Interviewer: What surface does this antibody Fv cover on its target, a flavodoxin-like fold domain-containing protein from Tannerella serpentiformis?

The target sequence is: MKTLILLTHENYPASKANRALLESLPEGAPVVIRNLYEMYPNGRIDVAAEQSLAEQFDRIIFQYPMYWYDVPAFFKKWIDEVLAFGWAFGTREALRGKSIGLVITTGSPRETFTREQAGFTIEESALPVIATIRYVQAQYIGLVALCNGDNLDPAEVAESRAAYQRLVLGK

The starting design is: VH: EVQLQQSGAELARPGASVKLSCKASGYTFTFSVMQWVKQRPGQGLEWIGAIFPLVDEPRYIQNFKGKATLTADKSSSTAYMQLSSLASEDSAVYYCARKSPTRVFPSMDYWGQGTSVTVSS VL: DIVMTQSPASLSMAIGEKVTIRCITSTDVSILLNWYQQKPGEPPKLLISEATKLRPGVPSRFSSSGYGTDFVFTIENMLSEDVADYYCLQNLNILTTFGGGTKLEIK

A model of the two together, with the target as the first chain:
Amino acid sequence: MKTLILLTHENYPASKANRALLESLPEGAPVVIRNLYEMYPNGRIDVAAEQSLAEQFDRIIFQYPMYWYDVPAFFKKWIDEVLAFGWAFGTREALRGKSIGLVITTGSPRETFTREQAGFTIEESALPVIATIRYVQAQYIGLVALCNGDNLDPAEVAESRAAYQRLVLGK
Amino acid sequence: EVQLQQSGAELARPGASVKLSCKASGYTFTFSVMQWVKQRPGQGLEWIGAIFPLVDEPRYIQNFKGKATLTADKSSSTAYMQLSSLASEDSAVYYCARKSPTRVFPSMDYWGQGTSVTVSS
Amino acid sequence: DIVMTQSPASLSMAIGEKVTIRCITSTDVSILLNWYQQKPGEPPKLLISEATKLRPGVPSRFSSSGYGTDFVFTIENMLSEDVADYYCLQNLNILTTFGGGTKLEIK
Repeated sequence: MKTLILLTHENYPASKANRALLESLPEGAPVVIRNLYEMYPNGRIDVAAEQSLAEQFDRIIFQYPMYWYDVPAFFKKWIDEVLAFGWAFGTREALRGKSIGLVITTGSPRETFTREQAGFTIEESALPVIATIRYVQAQYIGLVALCNGDNLDPAEVAESRAAYQRLVLGK
Repeated sequence: EVQLQQSGAELARPGASVKLSCKASGYTFTFSVMQWVKQRPGQGLEWIGAIFPLVDEPRYIQNFKGKATLTADKSSSTAYMQLSSLASEDSAVYYCARKSPTRVFPSMDYWGQGTSVTVSS
Repeated sequence: DIVMTQSPASLSMAIGEKVTIRCITSTDVSILLNWYQQKPGEPPKLLISEATKLRPGVPSRFSSSGYGTDFVFTIENMLSEDVADYYCLQNLNILTTFGGGTKLEIK
């Protein structure tokens, strides 16, 4: 089973959290990493190329930092442009039956994302993306979070790395 | 082990085209980007472009758009570069190089031996 | 395209001396800078990745430092086998670029 990680991070080299997760993947695993900012430095998405790539994989992981409790603007642009009528829904359902998971990193500590503090959980913040995944007839397979990105807790890193490997590799 | 075997030297006339090959072994060809580099005699290294064989997705630096055409044959694990409208400045050694298998910041870790192209006149 | 300014263009050094090569990028590339060695008649060889990571089998007399836009490559105690051309390369985005190169010779 092949996995595409669609990474959306403008400053990935400085992301301790995203690096910790991606570095945990074994060398030679059937995983392709595509960073949208690396591929499209001018911000113009090649929709046909993105659609063709997505069709090649049984599992797709949307990986991004939480920006203002939501997805980064560039990932939203990808969703709006690539998941088009006639390909993702309507006359075609090109992602039907594919497994899609989420990996979200945050600057705030994990305890921030409770009903008592932020008013919602991390998964609740992702409901619009999860609804999108289901609307295009893909299977939502779960969410992995790694919080407090500038002050990572080693125990949380270890737990999130284990969950990340299971999500990405389907184990 | 990983090997990139490039095609033999080419001698061509101005205005002609040549097609160079780079046959890969020892790794999963379709999951790695193949890159191409030019080096004129006594000159530095110049990046031409890259191709992702899984989806036949080529990318070129501006100076090589229209000059180089990158393709890949997944069944033979071979990347190709066609150089068109050859001129004397196209006389160079051309290298293929693969993107490393690391999941973070892959680099060109294995290189072919180079193919010499000489444009006479 | 990200412009790479490598200096000096050539350098003559005696065996045992310290070699210093500088690479300056037009855009912040964070740690995404590599160093290559190319001996006559050979393809380039990756020596250092991620600005500072020495590749397996590369002697410890080679090192590099830097972040962002300013990078320095160093050979402590030059040996005759270090006569080569040296290149920096950034891999921040899909359109990769090399520095102009430094020819290292024995004085």

Designer: It covers a patch of strands, helices and loops. With each chain numbered sequentially, rather than by an antibody scheme, heavy-chain CDR-H2 lies against target L53 and R34, while CDR-H3 reaches target Y12, L22 and I33. The light chain meets target P13, R19 and E38. All structures and binding effects here are computed predictions, not measurements.

Interviewer: Heavy-chain E57 forms a salt bridge with target R34. If the E57Y mutant were built, would it beat the starting design?

Designer: Probably not; it is predicted to fall far short. The tyrosine rests against target A49, but the bridge is gone, as is the one from heavy-chain K99 to target E38. Ring contact apparently cannot replace the charge pairing.

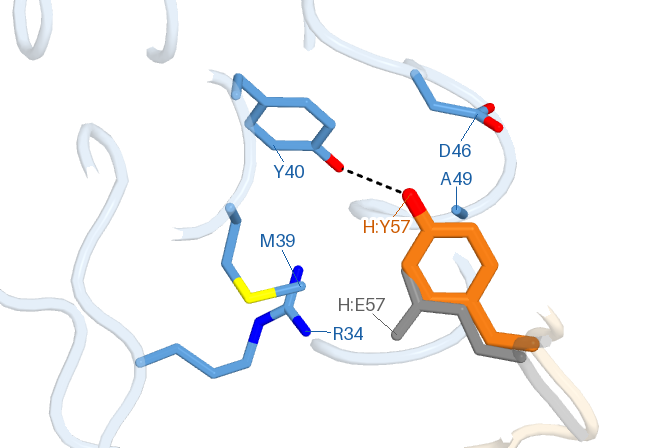
Heavy-chain E57Y, with the old side chain gray, the new one orange, and target R34, D46 and A49 among the residues in blue. In every panel, a dashed line is a polar contact in that particular model; some don't hold up in repeat predictions, and the text doesn't count them.

Interviewer: What happens to binding with heavy-chain K99I, which replaces that lysine paired with target E38?

Designer: Predicted binding gets much weaker, and the mutant has no reliable placement on the target. Lost charge or an awkward branched side chain at the base of CDR-H3 could be responsible.

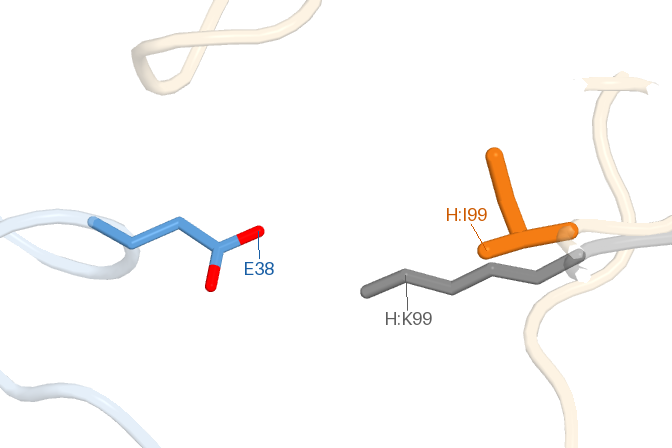
Heavy-chain K99I, laid onto the earlier design's pose, with target E38.

Interviewer: Light-chain N93 sits against target E38 and P41. Assume N93K is introduced. Is binding predicted to drop?

Designer: Yes, sharply. A lysine near a glutamate looks attractive, but the modelled complex is too uncertain for its contacts to explain the loss.

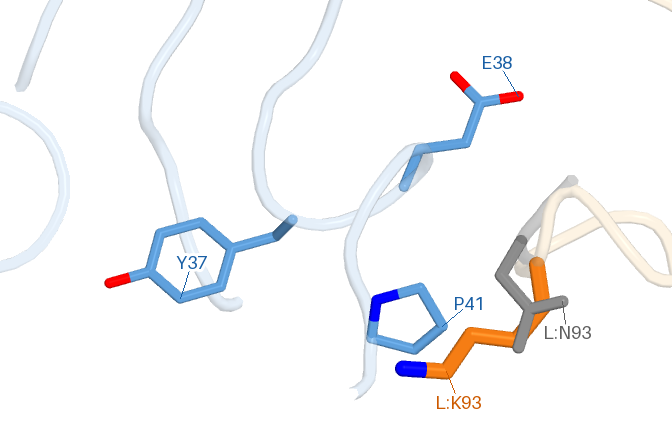
Light-chain N93K, laid onto the earlier design's pose, with target Y37, E38 and P41.

Interviewer: Heavy-chain R59 touches target M39 and Y40 and hydrogen-bonds to the M39 backbone, though close to the target's positive R34. Heavy-chain P101 only grazes target E27. Does R59Q/P101S damage binding?

Designer: It does; predicted binding suffers. The serine gains a backbone hydrogen bond with target I33, but the glutamine hardly reaches M39. Losing the arginine's contacts may outweigh any relief from repulsion, although the substitutions cannot be judged separately.

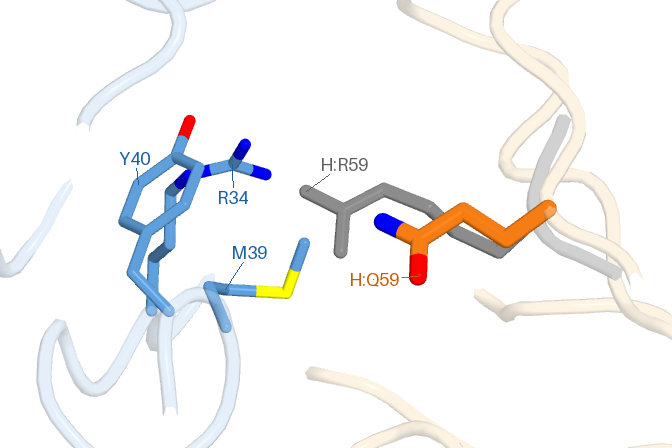
Heavy-chain R59Q with target R34, M39 and Y40.

Interviewer: Heavy-chain V55 lies on target S52 and L53. Is the V55I mutant predicted to bind better than the starting design?

Designer: Yes, it is expected to come out ahead. Isoleucine keeps those contacts and adds target A49, so its extra carbon probably covers more of that helix face. This becomes the best design so far.

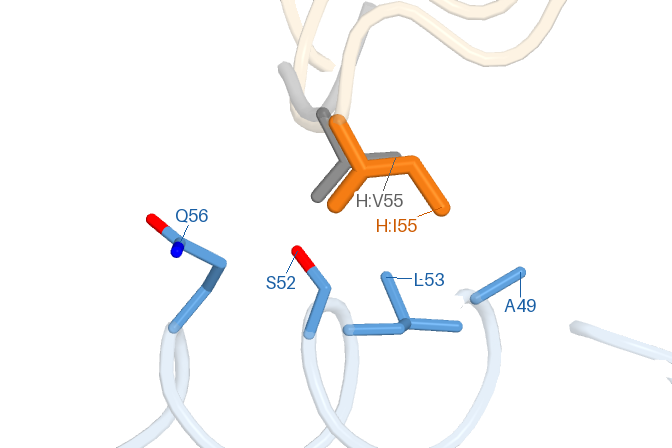
Heavy-chain V55I with target A49, S52, L53 and Q56.

Interviewer: In that design, heavy-chain R103 touches target E27, and heavy-chain F105 touches target Y12, P13 and R19. What happens with R103K/F105Y?

Designer: Predicted binding improves, and both substitutions are carried forward. The lysine just brushes target I33. The tyrosine contacts target Y12, P13 and E38 and hydrogen-bonds to N35, which heavy-chain V104 now touches too. Meanwhile, heavy-chain K99 loses its salt bridge, and heavy-chain E57 comes near the negative target D46. The new hydroxyl may explain the gain, but neither substitution is isolated.

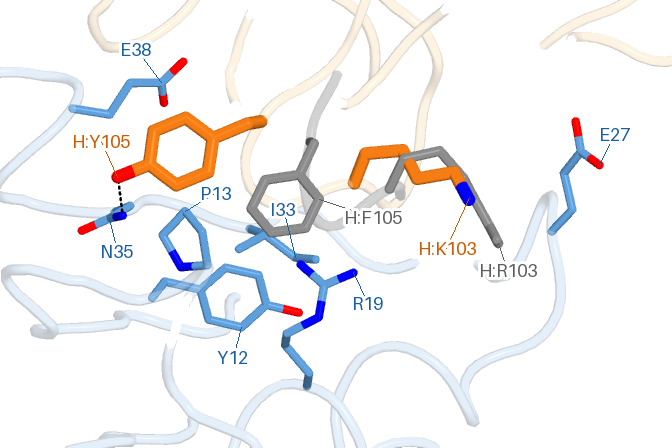
Heavy-chain R103K/F105Y with target Y12, P13, E27, I33, N35 and E38.

Interviewer: Heavy-chain K99 now lacks a consistent target contact. With K99R, is binding predicted to drop?

Designer: Yes, it is predicted to drop, even though arginine restores the bridge to target E38. Since isoleucine also fares poorly, lysine's fit within the antibody may matter more than that bridge.

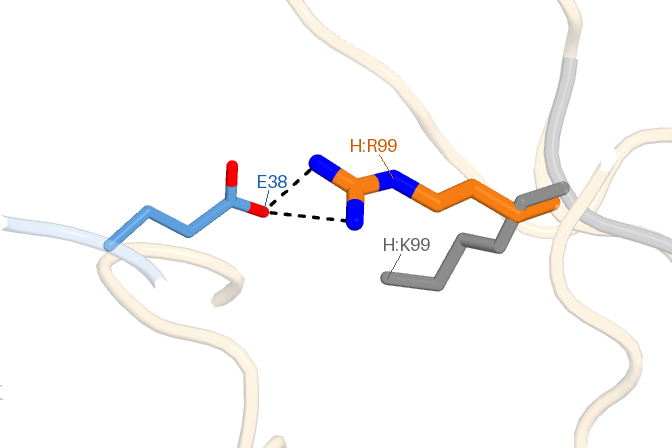
Heavy-chain K99R with target E38.

Interviewer: Light-chain I94 touches target M39 and makes a backbone-to-backbone hydrogen bond with target E38. Does I94V damage binding?

Designer: It doesn't; predicted binding is stable. Valine keeps both interactions and also leans on E38, and a backbone bond should tolerate such trimming. With no clear gain, isoleucine stays.

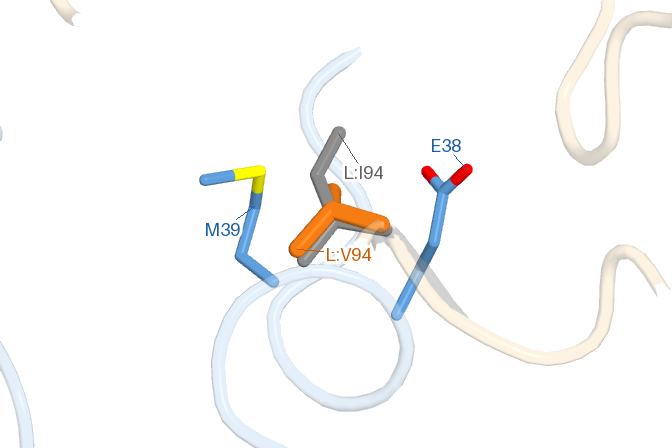
Light-chain I94V with target E38 and M39.

Interviewer: Heavy-chain T102 rests on target A29. Would a T102D mutant beat the best design so far?

Designer: Probably not; it is expected to fall far short. No dependable binding arrangement emerges. Placing a negative charge near target E27 may be costly, but that is conjecture.

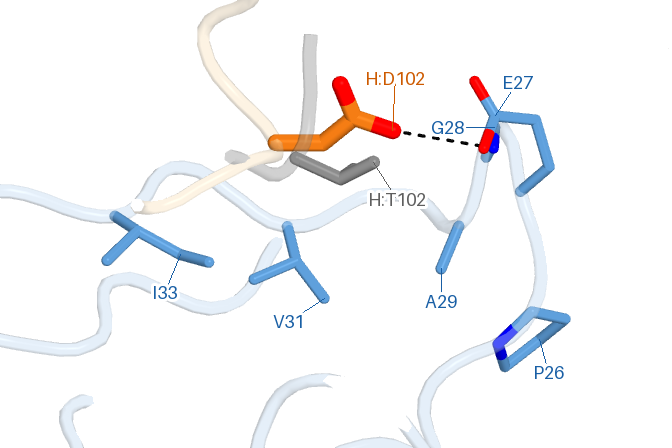
Heavy-chain T102D with target E27, A29, V31 and I33.

Interviewer: Heavy-chain P101 has no lasting contact with the target. What happens if we go with P101L?

Designer: Modelled binding improves, making this the best design so far. Leucine settles against target V32 and forms a backbone hydrogen bond with I33, although heavy-chain F52 leaves V32 and heavy-chain V104 leaves target N35. Unlike proline, leucine has a backbone NH, which may help it pair with the strand. Serine makes such a bond too, so leucine's nonpolar contact may be an added benefit, though the accompanying R59Q clouds that comparison.

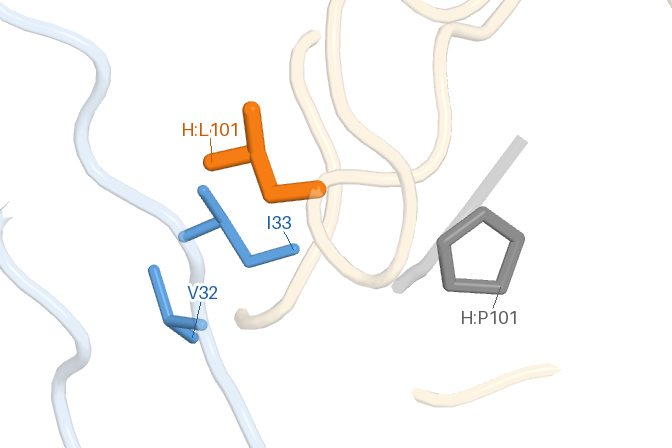
Heavy-chain P101L with target V32 and I33.

Interviewer: Light-chain N93 still meets target E38 and P41. Assume N93Y is introduced. Is binding predicted to drop?

Designer: No, it is predicted to stay level. Tyrosine touches the same residues, and its larger surface seems to add nothing. Asparagine stays.

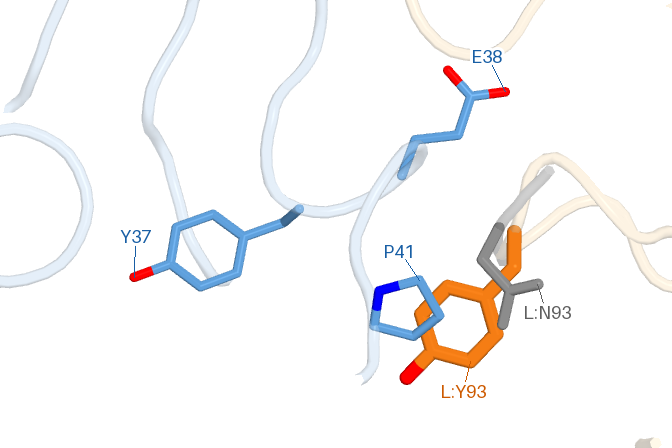
Light-chain N93Y with target Y37, E38 and P41.

Interviewer: Light-chain I94 retains its hold on target M39 and the E38 backbone. Does I94V do damage with heavy-chain L101 in place?

Designer: It doesn't; computed binding is again stable. Valine keeps the backbone bond and lies against both residues, suggesting the extra carbon is dispensable. The substitution is not kept.

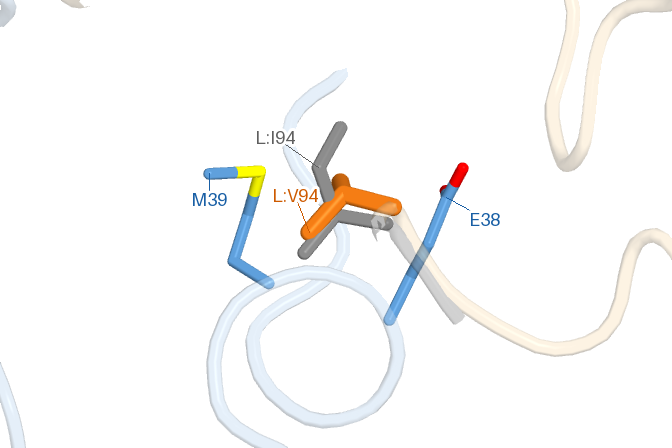
Light-chain I94V beside target E38 and M39.

Interviewer: Light-chain L32 touches target P13, while light-chain N93 touches target E38 and P41. Would L32M/N93F beat the best design so far?

Designer: Probably not; predicted binding is far weaker. Methionine still reaches P13, but phenylalanine makes no persistent contact, and light-chain E50 ends up near the similarly negative target E23. Position 93 may need an uncharged polar group, as asparagine and tyrosine provide, but the methionine could share the blame.

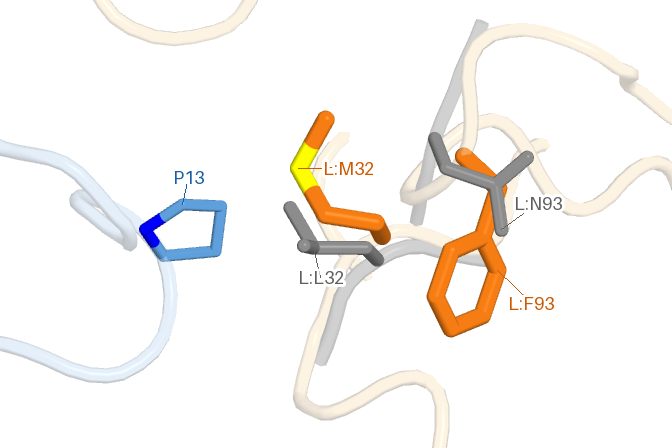
Light-chain L32M/N93F with target P13, the old binder laid onto the new pose.

Interviewer: Heavy-chain F31 lies across target K2, P30 and V32. What happens with F31Y?

Designer: Predicted binding is roughly unchanged. Tyrosine covers the same residues, so the ring probably does the work. Phenylalanine stays.

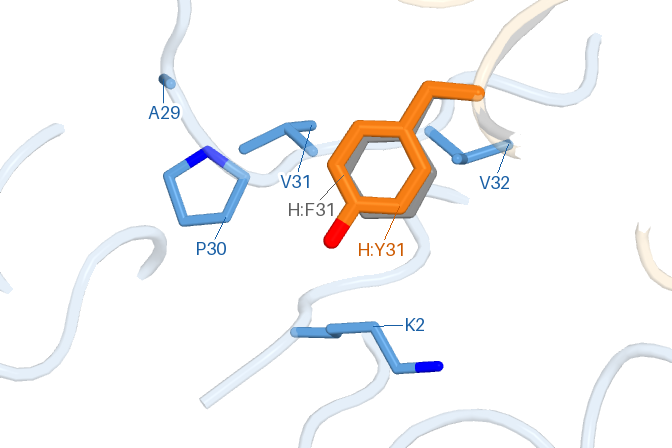
Heavy-chain F31Y with target K2, P30 and V32.

Interviewer: Heavy-chain I55 covers target A49, S52 and L53. Heavy-chain Y105 contacts target Y12, P13 and E38 and hydrogen-bonds to N35. With I55G/Y105M, is binding predicted to drop?

Designer: Yes, steeply. Glycine scarcely reaches A49, and methionine keeps only Y12 and P13. Heavy-chain L54 picks up target L53, but heavy-chain V104 loses target L7. Reduced helix coverage and the missing hydrogen bond could both contribute.

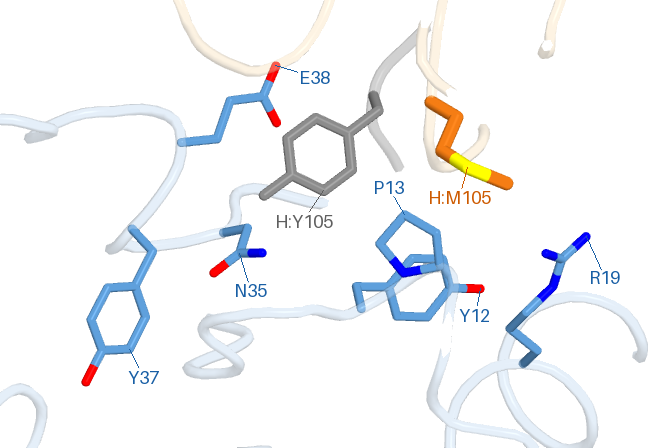
Heavy-chain Y105M with target Y12, P13, N35 and E38.

Interviewer: Heavy-chain V104 nestles among target L7, Y12, L22 and I33. Does V104F damage binding?

Designer: It does; predicted binding suffers badly. Phenylalanine retains only I33, the antibody shifts, and heavy-chain Y105 loses target E38. Heavy-chain E57 moves away from target D46, evidently without compensating. The ring is probably too large for this hydrophobic pocket.

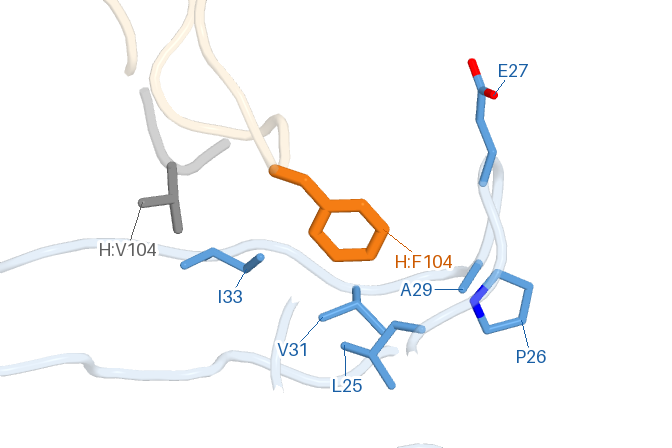
Heavy-chain V104F with target L25, E27, V31 and I33, the old binder laid onto the new pose.

Interviewer: Which design comes out best overall?

Designer: The one carrying heavy-chain V55I/P101L/R103K/F105Y, with the light chain unchanged. It is predicted to bind far better than the start, and its interface is modelled with confidence.

Its sequence is: VH: EVQLQQSGAELARPGASVKLSCKASGYTFTFSVMQWVKQRPGQGLEWIGAIFPLIDEPRYIQNFKGKATLTADKSSSTAYMQLSSLASEDSAVYYCARKSLTKVYPSMDYWGQGTSVTVSS VL: DIVMTQSPASLSMAIGEKVTIRCITSTDVSILLNWYQQKPGEPPKLLISEATKLRPGVPSRFSSSGYGTDFVFTIENMLSEDVADYYCLQNLNILTTFGGGTKLEIK

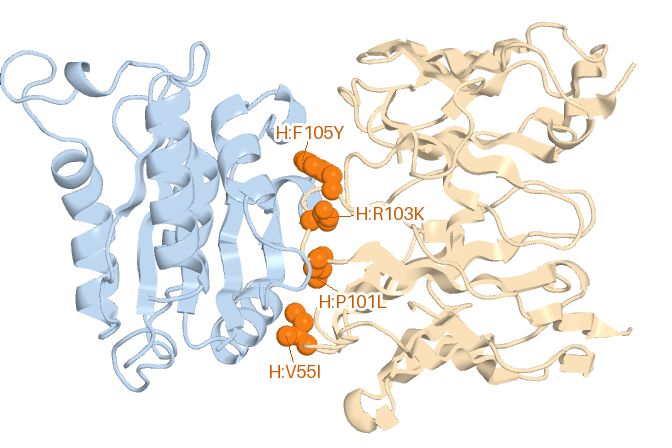
The whole final complex, with the target pale blue, the binder pale orange, and side chains that differ from the start as orange spheres.

Interviewer: So what does this target want from a binder?

Designer: The predictions favor nonpolar side chains sized to each site. On the heavy chain, that means an aromatic ring at 31, isoleucine at 55 along the helix, leucine at 101 against the target strand at V32 and I33, and a compact valine at 104. They also favor heavy-chain E57 opposite target R34, and lysine at heavy-chain 99. Evidence from paired substitutions supports heavy-chain R59 at the target M39 backbone, Y105 bonding to target N35, and K103, which pairs with target E27 in the final model.

On the light chain, the predictions accept asparagine or tyrosine at 93, and isoleucine or valine at 94 with its backbone bond to target E38. They argue against lysine at light-chain 93, aspartate at heavy-chain 102 and a bulky ring at heavy-chain 104, as well as light-chain L32M/N93F and heavy-chain I55G/Y105M.